Client: What surface does this antibody Fv cover?

Consultant: A mostly helical, arginine-rich face of a metal-sensitive transcriptional regulator from the Terrabacteria group. All structures and binding outcomes here are computed, not measured.

Client: The target is: MTAYPRLDKITTDAAVRRLRRVEGQIQGVQRMLGDGRECAEIIQQIAAVRAALDRVALDLISTSLEQCLRMELRGKAPARSTLLKLQKTFLMLR

The starting antibody, numbered sequentially along each chain, is: VH: EVQLVESGGGLVQPGGSLRLSCAASGFNVRWYPVHWVRQAPGKGLEWVAGIDPLKDGIYYADSVKGRFTISADTSKNTAYLQMNSLRAEDTAVYYCARLNLRDPFGSAYWGQGTLVTVSS VL: DIQMTQSPSSLSASVGDRVTITCRASQDILGELAWYQQKPGKAPKLLISWADTLQSGVPSRFSGSGSGTDFTLTISSLQPEDFATYYCQQYYSSLWTFGQGTKVEIK

This is the structural model for those sequences.
């Protein structure tokens, strides 16, 4: 049975900080809609929200992969199935 | 152009009441938060209260909780701070501000301030 | 409440000096920190949000850094118009708090 690496506090705090910033972006989109701003401006901000969420996901995946590789180098044997799960998780972002 | 204009300050006796107004232009208080921040003479900034229409949130500093009430009237595009049971330590310049600090870049707009003096 | 402690409470500096002001939160605020400049008789001016994000129109000599509980505002080369009082403020909690302020004076 393989264990998925746990995220450490530093990684979790960074991700939460970025997600709270994305919450602010979404509220800003709501305000732009309420203000009657141009559609193109609003869509550009929605695209920025998507990019910010993608960045959070990529950072989490990247950190998990690094932790998995470090365990393998220390002779703790993360099974190949754990690395394949991370790859599958990465492909969910497509 | 975003502007906030405070009014309603003045001299009041301890235990008295005042209502401050914050007339907004260039944005709609329906969509934007408004905050009150005060500064006693020669002292630092103290946050007093905030109203956030997108989260249906109303918040108060402990020092004013139960005595002050923040509200907004969207038909007049105006926020209010009702101040009851005033004390000498409430003497300050009161600023209203639109503070969108969680926006990705943040933004801030401040009024000119209105002086409240609580004295016998 | 989250307490915000600034250091120093005042400092004297000459034009051209590098100035560093620190701000410590009583708990982790996830970088939800703003810096303000205030001149006598005027409303505060927002300089920095999110600990390190410079506001439009603020000179590049201003910068912010830090994470967790410890934050700094740096002025790389002090200018005559920078003599003012500076405040940090957390907005992680719905109950906002300001630091006590740091007065930057001409030497």
């Amino acid at each position: 049975m393989t264990a998925y690496p746990r995220l450490d506090k530093i990684t979790t705090d960074a991700a939460v900080r970025r997600l709270r910033r994305v919450e602010g972006q979404i509220q800003g989109v709501q305000r732009m809609l309420g203000d009657g701003r141009e559609c193109a401006e609003i869509i550009q901000q929605i695209a920025a929200v998507r990019a910010a969420l993608d960045r959070v996901a990529l950072d989490l995946i990247s950190t998990s992969l690094e932790q998995c590789l470090r365990m393998e180098l220390r002779g703790k044997a993360p099974a190949r199935s754990t690395l394949l799960k991370l790859q599958k998780t990465f492909l969910m972002l497509r | 152009e975003v502007q906030l204009v405070e009014s309603g300050g003045g001299l009041v006796q301890p235990g008295g009441s005042l209502r401050l107004s914050c007339a907004a232009s260039g944005f709609n208080v329906r969509w934007y938060p408004v905050h009150w921040v005060r500064q006693a003479p020669g002292k630092g900034l103290e946050w007093v209260a905030g109203i956030d229409p997108l989260k249906d949130g109303i918040y108060y500093a402990d020092s004013v909780k139960g005595r002050f009430t923040i509200s907004a009237d969207t038909s007049k595009n105006t926020a209010y701070l009702q101040m009851n049971s005033l004390r000498a330590e409430d003497t300050a310049v009161y600023y209203c501000a639109r503070l969108n600090l969680r926006d990705p870049f943040g933004s801030a707009y401040w009024g000119q301030g209105t002086l409240v003096t609580v004295s016998s | 409440d989250i307490q915000m402690t600034q250091s120093p409470s005042s400092l004297s500096a000459s034009v051209g000096d590098r100035v560093t002001i620190t701000c410590r939160a009583s708990q982790d605020i996830l970088g939800e920190l703003a810096w303000y400049q205030q001149k006598p008789g005027k409303a505060p001016k927002l300089l920095i949000s999110w600990a390190d994000t410079l506001q439009s129109g603020v000179p590049s000599r201003f910068s912010g850094s830090g994470s967790g509980t410890d934050f700094t505002l740096t002025i790389s080369s002090l200018q005559p118009e920078d003599f003012a009082t500076y405040y940090c403020q957390q907005y992680y909690s719905s109950l906002w708090t300001f630091g006590q302020g740091t007065k930057v004076e001409i030497k």

What about heavy L54->F with light G31->R?

Consultant: Heavy L54 rests against target Q27, Q30 and R31; light G31 grazes target R17. Predicted binding is greatly reduced. No reliable pose emerges, so crowding by the larger side chains is only a guess.

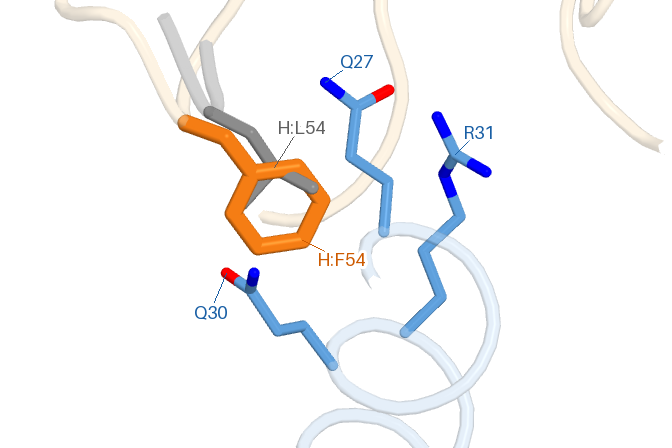
Heavy L54->F beside target Q27, Q30 and R31, with the old side chain gray, the new orange and target residues blue. The close-ups each come from a single predicted structure, whose polar contacts are dashed; the discussion ignores those that don't recur across predictions.

Client: And heavy W31->Y with heavy N100->D?

Consultant: Heavy W31 contacts target R31 and G34, with a backbone hydrogen bond to the arginine, which heavy N100 only brushes. Predicted binding is improved, making this mutant the baseline. The tyrosine preserves those contacts, while heavy D100 and D52 form salt bridges to target R31, replacing one from heavy D103. Better charge pairing probably helps, though neither mutation is tested alone.

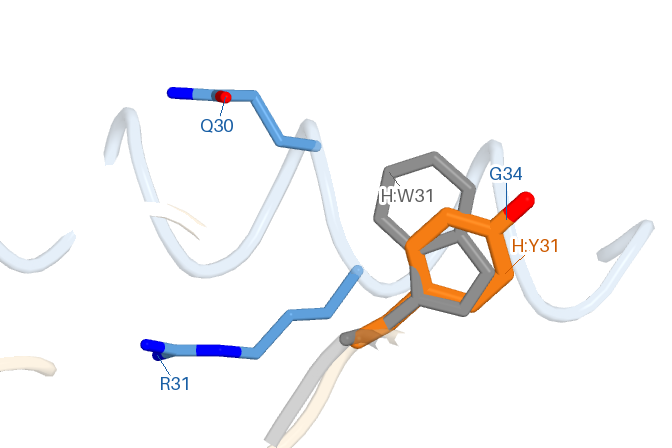
Heavy W31->Y beside target Q30, R31 and G34.

Client: From there, heavy D52->E with light W50->F?

Consultant: Heavy D52 pairs with target R31; light W50 spans target R17, R20 and R21. This mutant is predicted to bind more weakly. The glutamate loses the bridge, and the phenylalanine reaches only target R21. Acid length and ring size may both matter.

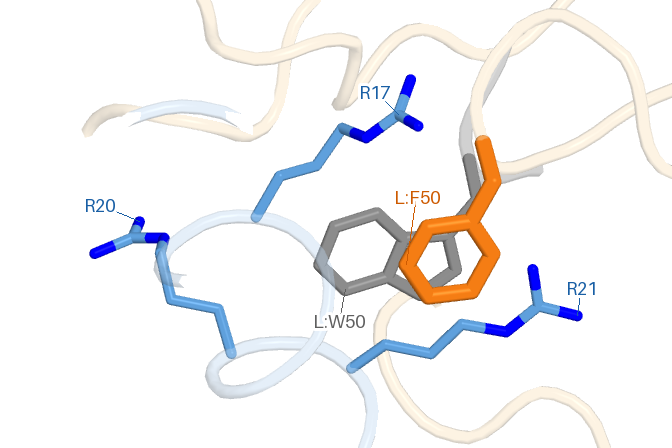
Light W50->F beside target R17, R20 and R21.

Client: What happens with heavy P33->V and D100->G?

Consultant: Both original residues lie against target R31, the aspartate pairing with its charge. The predicted effect is strongly negative. Both replacements hardly reach it, and heavy D52 loses its bridge too, suggesting that the arginine's pocket comes apart.

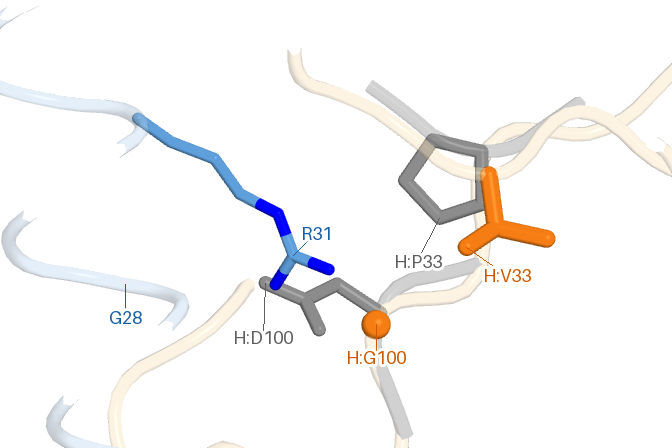
Heavy D100->G and P33->V beside target G28 and R31.

Client: How about heavy L101->F, P104->D and F105->Y?

Consultant: Heavy L101 has no stable contact, the proline meets target R21 and Q25, and heavy F105 meets that glutamine. Predicted binding is sharply reduced. The aspartate hydrogen-bonds to both target residues, but neither new ring engages, and heavy D52 loses its bridge. Proline's rigidity may have been positioning the loop.

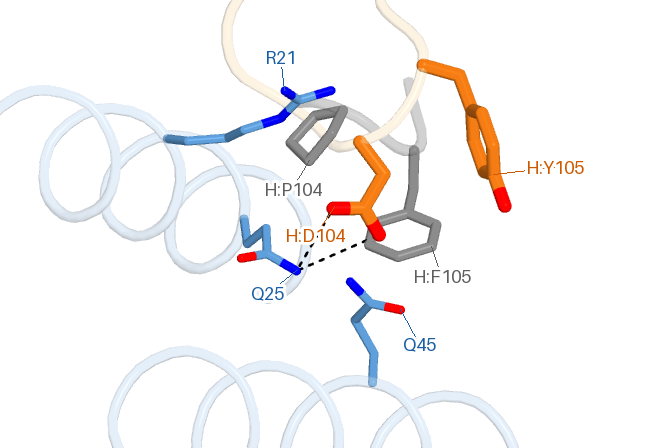
Heavy P104->D and F105->Y beside target R21, Q25 and Q45.

Client: And heavy L54->F, P104->R and F105->G?

Consultant: The leucine touches target Q30 and R31; the other two together cover target R21 and Q25. The combination is predicted to be highly deleterious. There is no dependable pose to inspect, though an arginine near target R21 could be repelled.

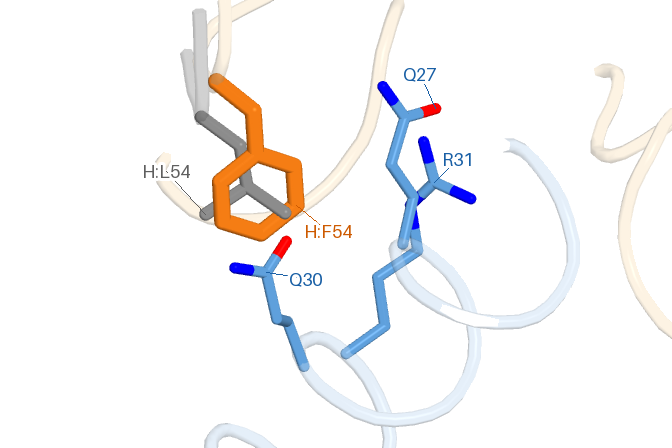
Heavy L54->F beside target Q27, Q30 and R31.

Client: What of heavy P33->I with light D28->N?

Consultant: The proline contacts target R31; the aspartate sits near the like-charged target D13. Predicted binding is essentially unchanged, and the baseline stays. The asparagine hydrogen-bonds to target D13, but the isoleucine only skims target R31, which heavy D52 and L54 release. Gains and losses may cancel.

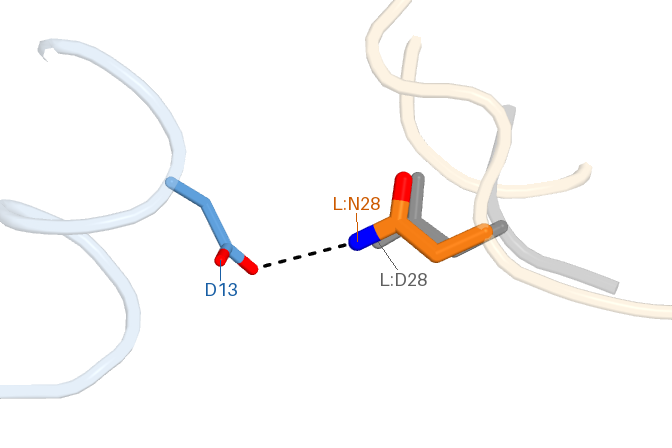
Light D28->N beside target D13.

Client: Heavy P104->Y with light G31->L?

Consultant: The proline sits against target R21 and Q25, and the glycine grazes target R17. This mutant is predicted to bind far more weakly. Its placement is uncertain; perhaps one or both sites lack room for bulk.

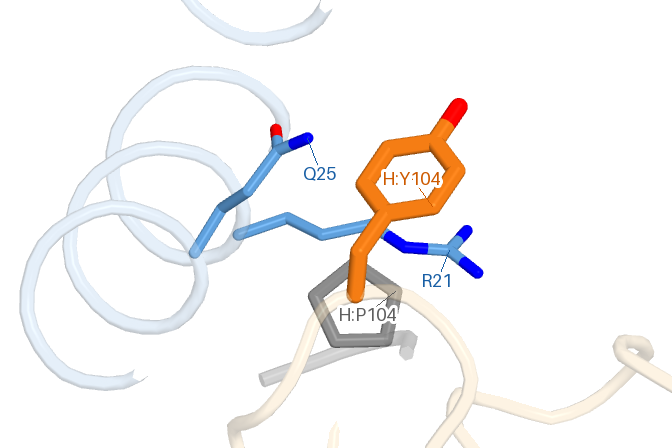
Heavy P104->Y beside target R21 and Q25.

Client: How do heavy Y32->R, K55->L and R102->K fare?

Consultant: The tyrosine touches target R31 and hydrogen-bonds to target D35. Heavy K55 skims target E23 and Q27, and heavy R102 lies near target R20. The predicted effect is strongly negative. Heavy R32 pairs with target D35 but approaches target R37, while the other replacements change little. Heavy D100 loses its bridge, so the new positive charge may disturb the pocket.

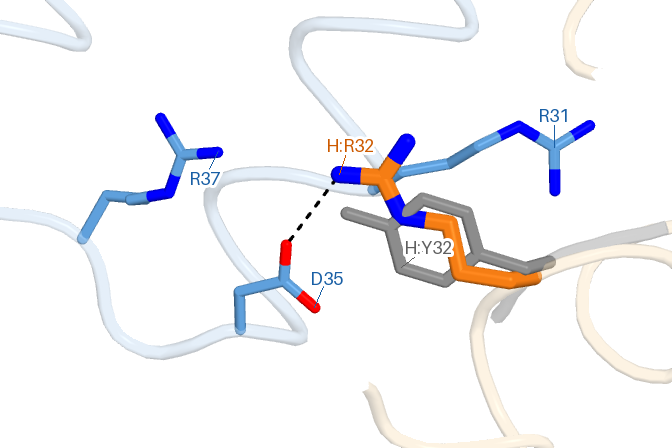
Heavy Y32->R beside target R31, D35 and R37.

Client: And heavy L54->I with heavy D100->K?

Consultant: The leucine meets target Q30 and R31, and the aspartate bridges to that arginine. Predicted binding is greatly reduced. No trustworthy pose results, but lysine plausibly turns attraction into repulsion.

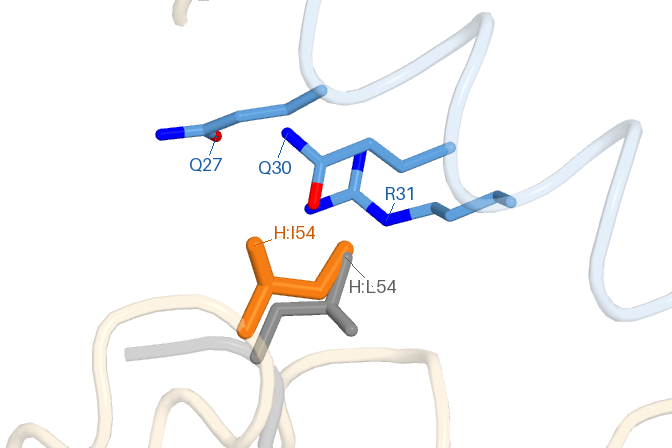
Heavy L54->I beside target Q27, Q30 and R31.

Client: What about heavy G57->D, P104->D and F105->P?

Consultant: The glycine makes no lasting contact; heavy P104 touches target R21 and shares target Q25 with heavy F105. These mutations are predicted to be very deleterious together. Heavy D104 bridges to target R21, but the other replacements stay unengaged and heavy D100 loses its bridge. A reshaped loop may cost more than the new pairing returns.

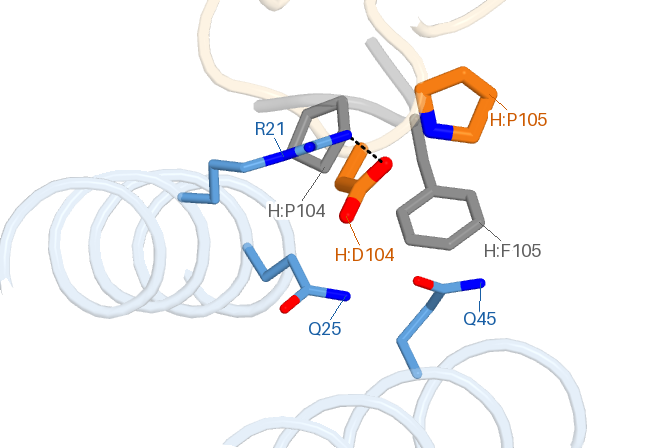
Heavy P104->D and F105->P beside target R21, Q25 and Q45.

Client: Heavy Y32->N, P33->Y and F105->L?

Consultant: The first two contact target R31, heavy Y32 also holds target D35, and the phenylalanine meets target Q25. The predicted effect is negative. The asparagine keeps only target R31, the new tyrosine finds no partner, and the leucine just brushes target Q45. Lost packing probably contributes, as may the loss of heavy D52's bridge.

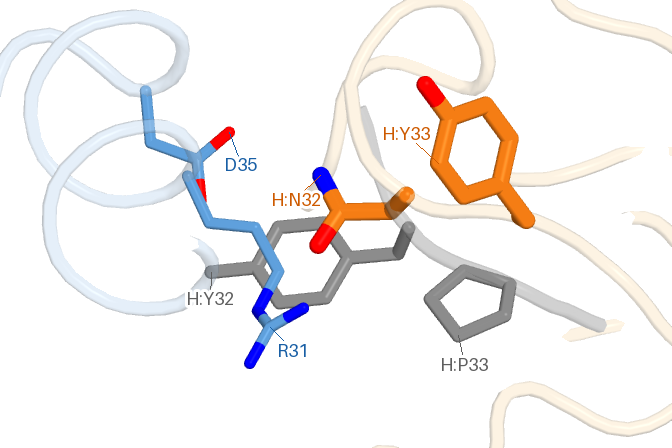
Heavy Y32->N and P33->Y beside target R31 and D35.

Client: What comes of heavy D100->Y, D103->T and F105->Y?

Consultant: The originals contact target R31, G24 and Q25, respectively. This mutant is predicted to bind much more weakly. Its pose is unresolved, though removing two acids facing a basic surface is a plausible cause.

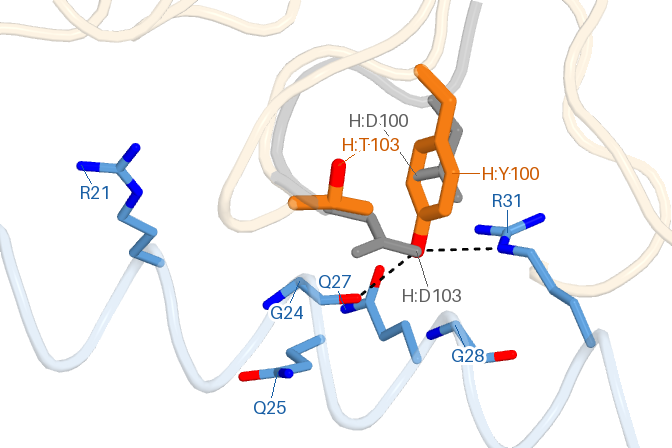
Heavy D100->Y and D103->T beside target residues including G24, Q25 and R31.

Client: And heavy Y31->H with light T53->V and Y92->D?

Consultant: Heavy Y31 touches target R31 and G34, light T53 hydrogen-bonds to target R21, and light Y92 lies against target R20. Predicted binding is sharply reduced. The histidine stays engaged, the valine loses the hydrogen bond, and the aspartate trades packing for a salt bridge to target R20. With other contacts gained, so large a drop is hard to explain.

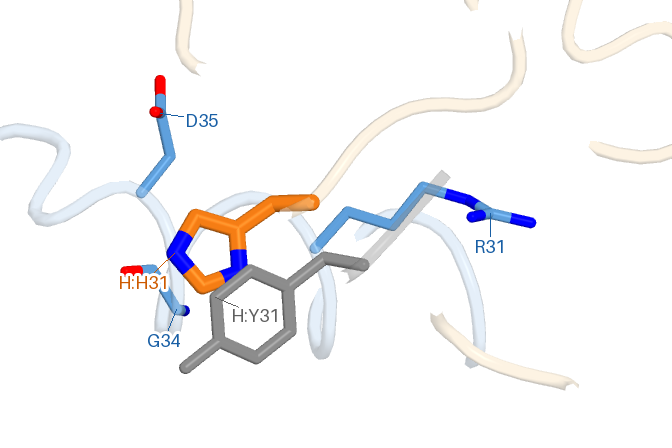
Heavy Y31->H beside target R31, G34 and D35.

Client: How about heavy R102->K and F105->Y with light D28->E?

Consultant: Heavy R102 and light D28 sit near like charges, target R20 and D13 respectively; heavy F105 touches target Q25. This mutant is predicted to bind more tightly and becomes the baseline. Both like-charge pairs persist, while the tyrosine also reaches target Q45. Its polar ring may suit these glutamines, but it appears in two mutants with much weaker predicted binding too, and cannot take sole credit.

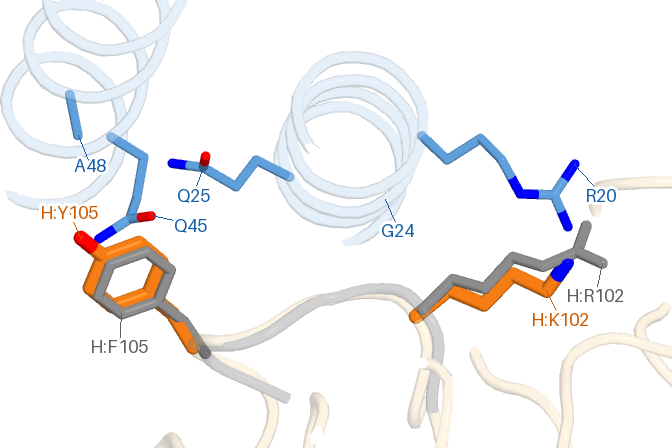
Heavy R102->K and F105->Y beside target residues including R20, Q25 and Q45.

Client: Which design is best overall?

Consultant: That one, carrying heavy W31->Y, N100->D, R102->K and F105->Y plus light D28->E. Its predicted binding is improved over the start, and its interface is modelled with moderate confidence.

Its sequence is: VH: EVQLVESGGGLVQPGGSLRLSCAASGFNVRYYPVHWVRQAPGKGLEWVAGIDPLKDGIYYADSVKGRFTISADTSKNTAYLQMNSLRAEDTAVYYCARLDLKDPYGSAYWGQGTLVTVSS VL: DIQMTQSPSSLSASVGDRVTITCRASQEILGELAWYQQKPGKAPKLLISWADTLQSGVPSRFSGSGSGTDFTLTISSLQPEDFATYYCQQYYSSLWTFGQGTKVEIK

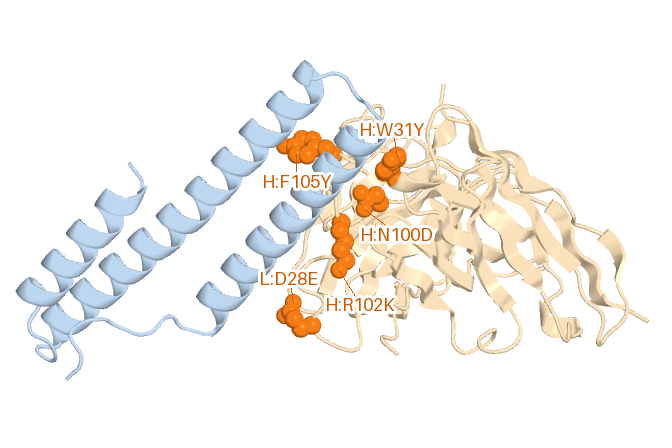
The final complex, with the target pale blue, the binder pale orange and mutated side chains as orange spheres.

Client: So what does this target want?

Consultant: The predictions favor enclosing target R31 with short acids at heavy 52 and 100, backed by tyrosines at heavy 31 and 32 and leucine at heavy 54. They also favor proline at heavy 104 and an aromatic at heavy 105 against target Q25. Along target R17, R20 and R21, they favor keeping the broad rings of light W50 and Y92, the acid of light E32 and the hydroxyl of light T53.

They disfavor added positive charge around target R31, bulk at light 31, and new salt bridges gained at the expense of existing contacts. Since every mutant combines mutations, each single-position preference remains an inference.